# Fitting a minibinder to a GNAT family acetyltransferase

Let's begin with the surface our binder covers. On this GNAT family N-acetyltransferase from Pseudomonadota, strands, loops and a little helix come together in a patch of aromatic and aliphatic side chains, mixed with polar groups.

Here is the target: MHIALHDKSLEIRLTRAAQQALARRATPLVAEMELLFSCLLRKRVHFGEVLAQSTPVNDRLAVRFRPIMTRHCSVAEGGRTPPSDDFPIANPRPYVPSWLAIDYRRGEWVGTFGYVN

And here is our starting design, a helical minibinder of 67 residues: NEEFEPIFAVLRYQLGGDEELYDKVRAEMESAESRSAAEAYLAAIEDHPNAPEIREILEVYIEAKFN

Every structure and binding effect we discuss is computed, and none is measured.

At the start, the binder's helix 1 lies along target F37, C39, L40 and L41, reaching I89, P94 and Y95 as well. Its helix 4 meets target L40, L41, P94, Y115 and V116. Each trial makes substitutions in the best binder so far, the working design, and is compared with it.

## Trial 1: I7V, E39R and I57V

Together, I7V, E39R and I57V appear to improve predicted binding. In helix 1, binder I7 rests against target F37 and L41, whereas the smaller valine meets target Y95. Binder position 39 has no lasting contact before or after, and position 57 still only grazes target L41. We cannot say which substitution helps, and all three enter the working design.

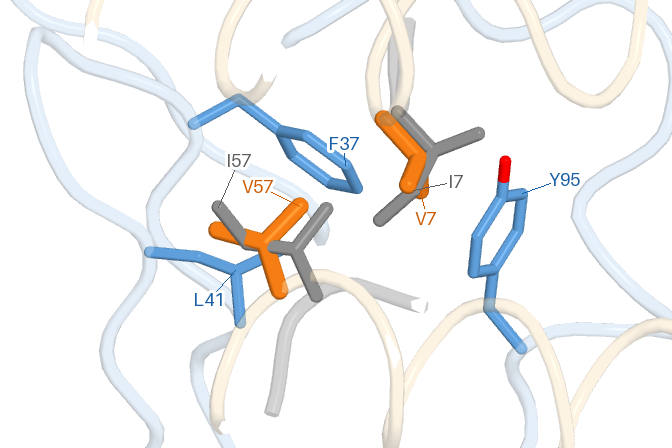
I7V and I57V near target F37, L41 and Y95, with old side chains in gray, new ones in orange and target residues in blue. Dashes in these pictures mark polar contacts in a single prediction; only those that persist from model to model count as bonds in the text.

## Trial 2: P6L

The P6L variant loses predicted affinity. The binder's proline, in helix 1, sits against target F37, F87 and I89, and leucine exchanges F87 for target M69. Both side chains are nonpolar, so perhaps the compact ring simply fits better. We keep proline.

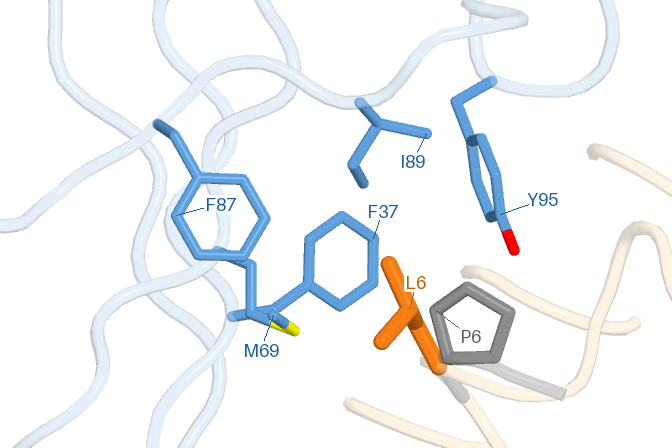
P6L among target F37, M69, F87 and I89.

## Trial 3: Q14R, E56K and V57F

Carrying Q14R, E56K and V57F, the binder falls far short of the working design in modelled binding. Beforehand, binder Q14 hydrogen-bonds to the backbone of target C39, while binder E56 and V57 brush the region around target L41. The variant cannot be placed reliably, so we have no new contacts to explain the loss. We keep none of these.

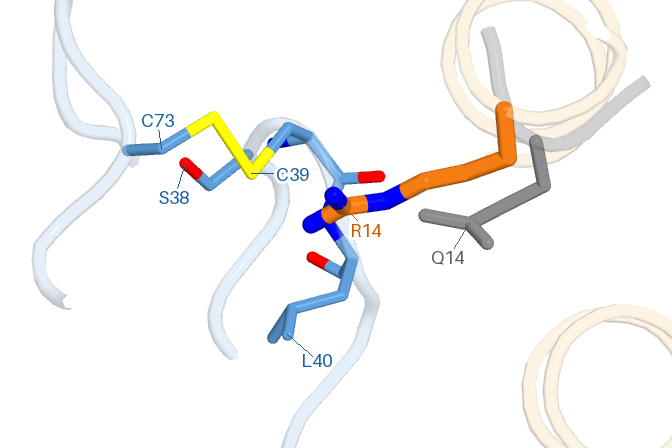
Q14R, laid onto the earlier design's pose, beside target S38, C39, L40 and C73.

## Trial 4: P6I

In the presence of P6I, predicted binding appears greatly diminished. Where proline nestles against target F37, F87 and I89, isoleucine leaves us without a trustworthy complex. As with leucine, the ring's shape or its restraint on the backbone may be missed. Proline stays.

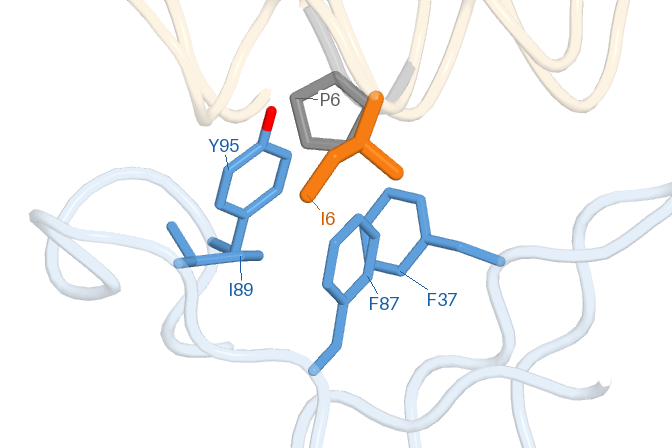
P6I, superimposed on the earlier design's pose, with target F37, F87, I89 and Y95.

## Trial 5: A64M

A64M is predicted to impair binding. Binder A64, in helix 4, lies against target P94 and Y95. Methionine keeps Y95 and reaches target L35 and Y115, but leaves P94, and among other shifts binder V10 loses target F37. The longer side chain may disturb how the helices sit, so we retain alanine.

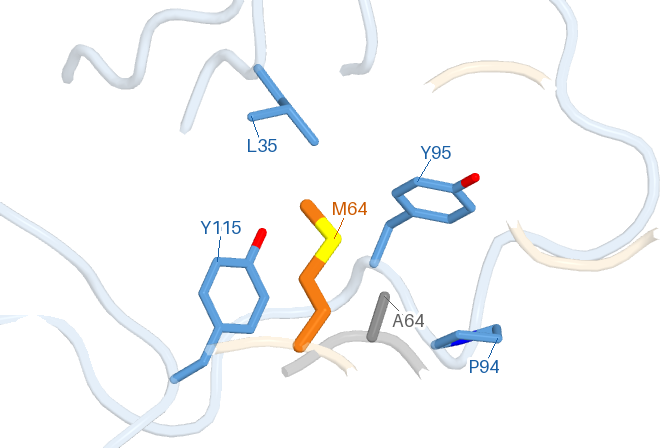
A64M with target L35, P94, Y95 and Y115.

## Trial 6: Y13R, E56D and V57A

The variant with Y13R, E56D and V57A loses computed affinity. Binder Y13 covers target C39 and C73, whereas arginine hydrogen-bonds to the backbone of target S38. Binder D56 gains a salt bridge to target R42, and binder A57 settles against target L41. Losing the aromatic packing may outweigh these gains, though this trial cannot separate the effects. The working design stands.

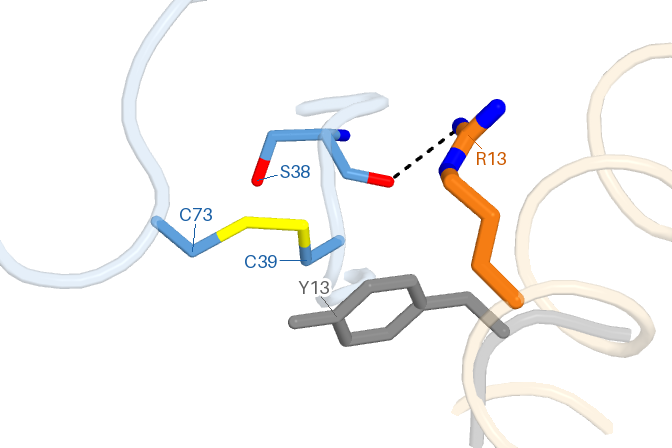
Y13R beside target S38, C39 and C73.

## Trial 7: L15F and E63A

With L15F and E63A, the binder outperforms the working design in predicted binding. Binder position 15 makes no persistent target contact either way, and position 63 stays against target Y115. Elsewhere, binder R39 picks up target N117, while binder V7 leaves target Y95. These contacts offer no clear explanation, and we carry both substitutions forward.

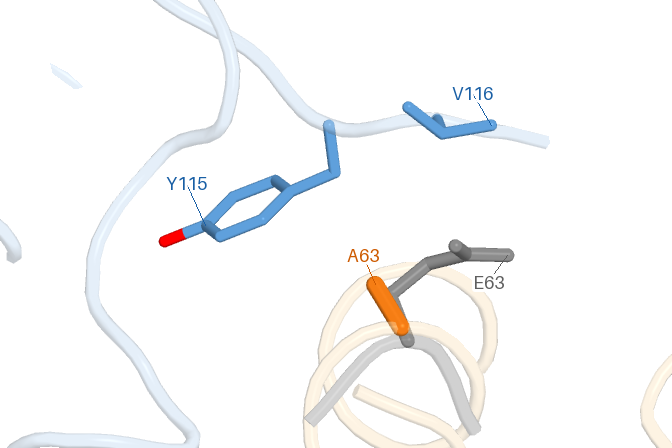
E63A next to target Y115 and V116.

## Trial 8: P6Y and Q14L

With P6Y and Q14L present, modelled binding appears diminished. The tyrosine keeps target F37 and trades F87 for M69 and I89. The leucine touches target L40, but its side chain cannot replace glutamine's hydrogen bond to the target C39 backbone. Either change could be costly, and we adopt neither.

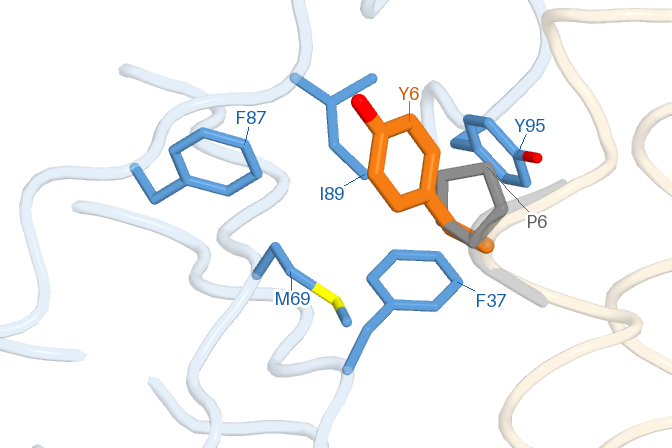
P6Y among target F37, M69, F87 and I89.

## Trial 9: V10N, R39H and A63L

V10N, R39H and A63L are predicted to impair binding severely. In the working design, binder V10 fits against target F37, L40 and L41, while binder R39 and A63 meet target N117 and Y115, respectively. No dependable arrangement emerges for the variant. A polar amide in valine's hydrophobic niche is a plausible cause, although it is not tested alone. We discard all three.

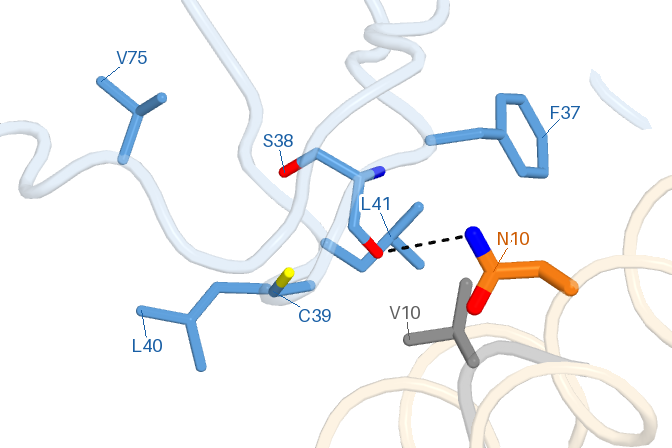
V10N facing target F37, L40 and L41.

## Trial 10: R12N and Q14F

The variant with R12N and Q14F suffers a large drop in predicted affinity. Its placement on the target is uncertain, so we reason from the old contacts. Binder R12 has no regular partner, but binder Q14 bonds to the target C39 backbone, which a phenyl ring cannot do. Arginine, leucine and phenylalanine here have all accompanied losses, always alongside other substitutions. The working design is unchanged.

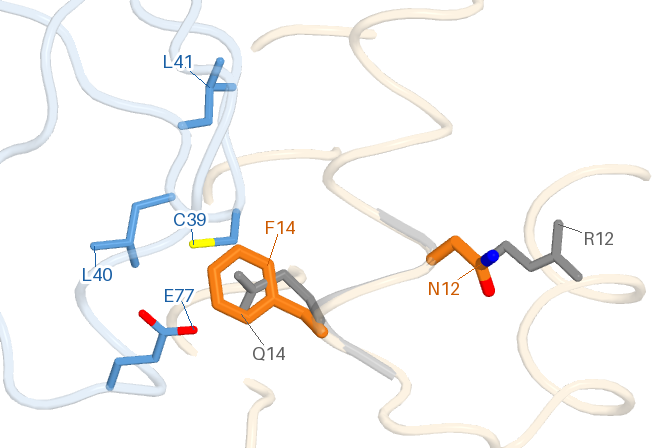
Q14F and R12N with target C39, L40, L41 and E77.

## Trial 11: F4W and E5D

Carrying F4W and E5D, the binder underperforms the working design in computed binding. Binder F4 only skims target P94 and Y95, and tryptophan makes fuller contact with both. Binder position 5 remains unengaged, while binder N67 loses its hydrogen bond to target K8. The contacts leave the cause open, and we drop both substitutions.

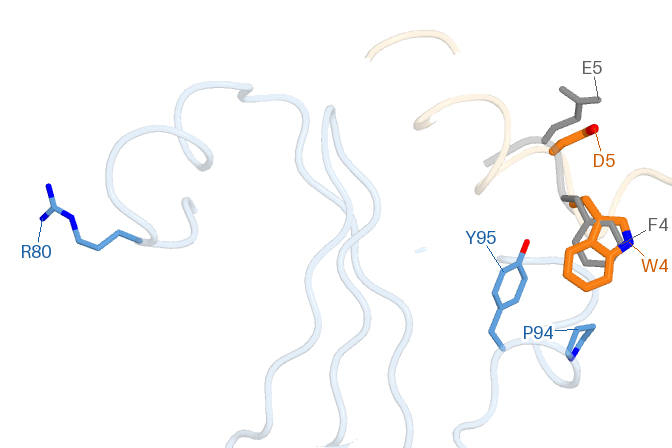
F4W and E5D with target R80, P94 and Y95.

## Trial 12: V7Y

In the presence of V7Y, predicted binding appears sharply diminished. Valine lightly touches target F37, L41 and Y95, and tyrosine presses against F37 and Y95. Helix 1 gains some contacts, but binder V10 loses target L41 and binder A64 loses target P94. The large ring may wedge its neighbours away from the surface. We keep valine.

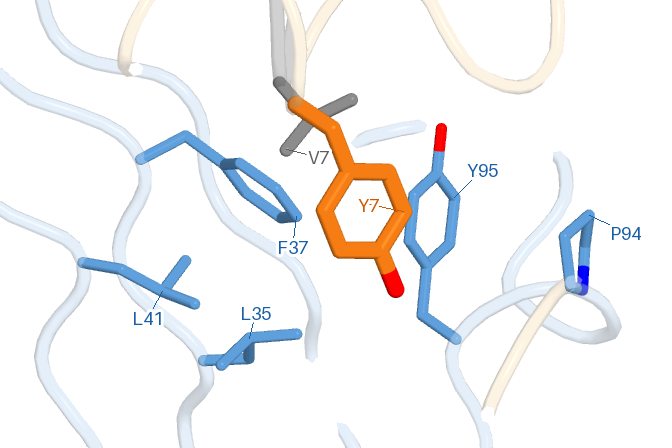
V7Y among target F37, L41, P94 and Y95.

## Trial 13: A9R

A9R appears to improve predicted binding greatly. Alanine at this helix 1 position has no stable contact. Arginine lies along target M69 and hydrogen-bonds to the backbones of target F37, T70 and R71, and also to the T70 side chain. Its long arm and guanidinium donors seem well suited to reaching these groups. Nearby, binder P6 shifts from target F87 to M69 and I89. A9R joins the working design.

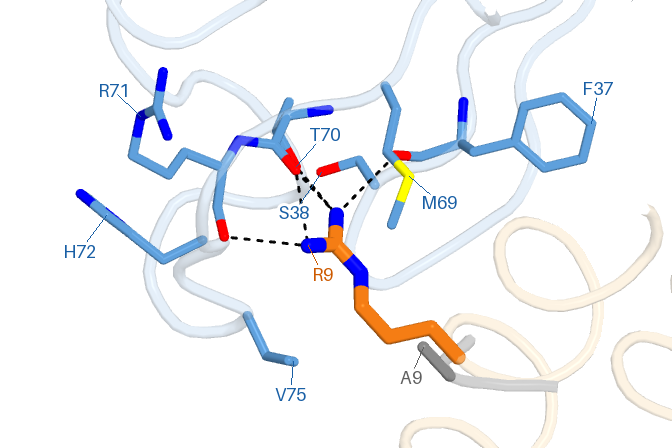
A9R with target F37, M69, T70 and R71.

## Trial 14: V7Y

Now made alongside binder R9, the V7Y variant loses a great deal of predicted affinity. Tyrosine keeps valine's contact with target F37 and adds target Y95. However, binder V60 loses that same Y95, and binder R39 and E59 let go of target N117. Crowding again seems likely, and valine stays.

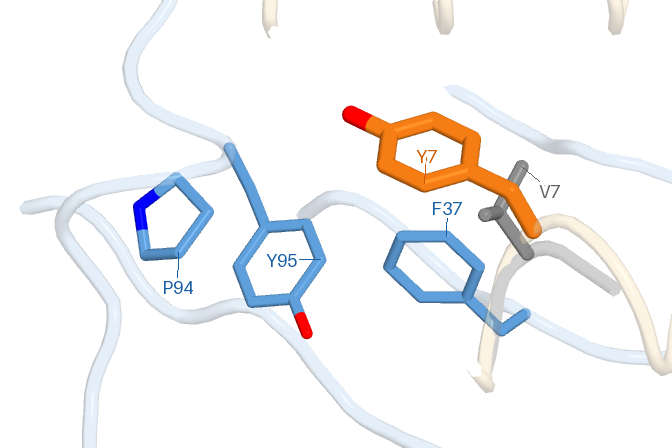
V7Y beside target F37, P94 and Y95.

## Trial 15: R9G, R39K and N67D

With R9G, R39K and N67D, the binder falls far behind the working design in modelled binding. Glycine gives up all the target contacts of binder R9, and binder K39 only grazes target N117. Binder D67 trades a hydrogen bond to the target V116 backbone for packing there and a salt bridge to target K8. Given trial 13, losing R9 probably matters most. We take none of these forward.

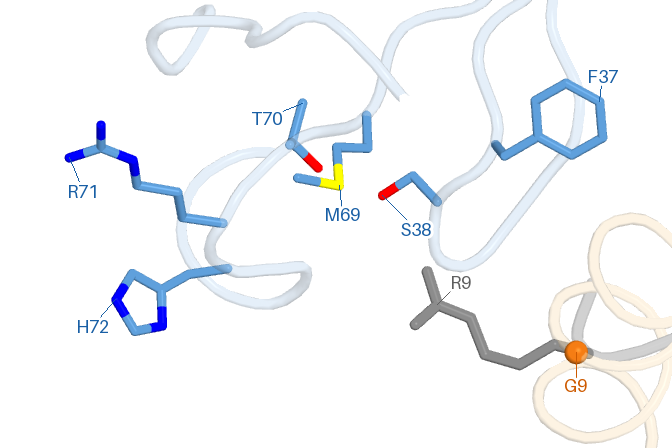
R9G with target F37, M69, T70 and R71.

## Trial 16: V10A, E56R and V57E

With V10A, E56R and V57E present, computed binding appears much diminished. The shorter binder A10 no longer reaches target F37. Binder E56, by now salt-bridged to target K43, becomes a positive charge near the positive target R42. Binder E57 gains contact with target L40 and L41, including a hydrogen bond to the L41 backbone, and the whole binder shifts. Lost packing and repulsion may both contribute. We keep the working design.

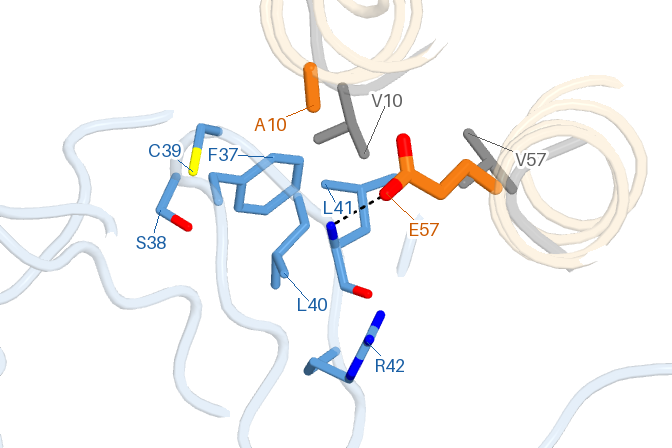
V10A and V57E near target F37, L40, L41 and R42.

## What this target wants from a binder

The best design overall comes from trial 13. It carries I7V, A9R, L15F, E39R, I57V and E63A, has a confidently modelled interface, and is predicted to bind far better than the start.

Here is its sequence: NEEFEPVFRVLRYQFGGDEELYDKVRAEMESAESRSAARAYLAAIEDHPNAPEIREVLEVYIAAKFN

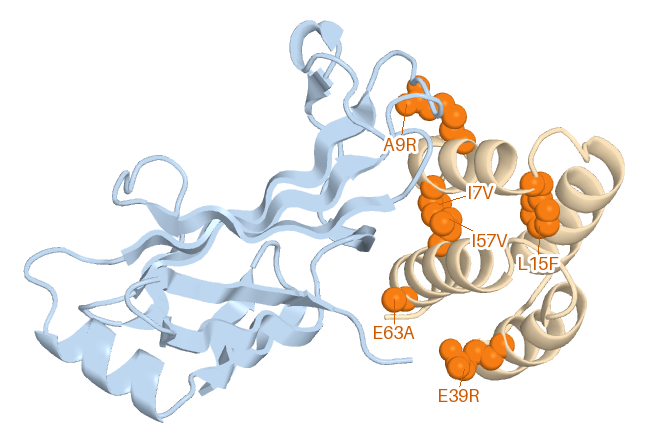
The whole final complex, with the target in pale blue, the binder in pale orange and side chains that differ from the start as orange spheres.

On the binder's helix 1, the predictions most clearly favor arginine at position 9, reaching the target backbone at F37, T70 and R71. It is the only gain we can assign to a single substitution. They also favor compact nonpolar side chains, binder P6, V7 and V10, around target F37. Less directly, they support aromatic binder Y13 over target C39 and C73, and binder Q14 bonding to the C39 backbone.

On helix 4, the favored design puts hydrophobic V60 against target L41, Y95 and Y115, small alanines at binder positions 63 and 64, and acidic binder E56 opposite target K43.

The predictions discourage replacing binder P6, or putting tyrosine at position 7 or methionine at position 64. From combined substitutions, they also caution against a polar or smaller residue at binder position 10 and a positive charge at 56. On this surface, they favor new contacts that leave the neighbouring packing and hydrogen bonds largely intact.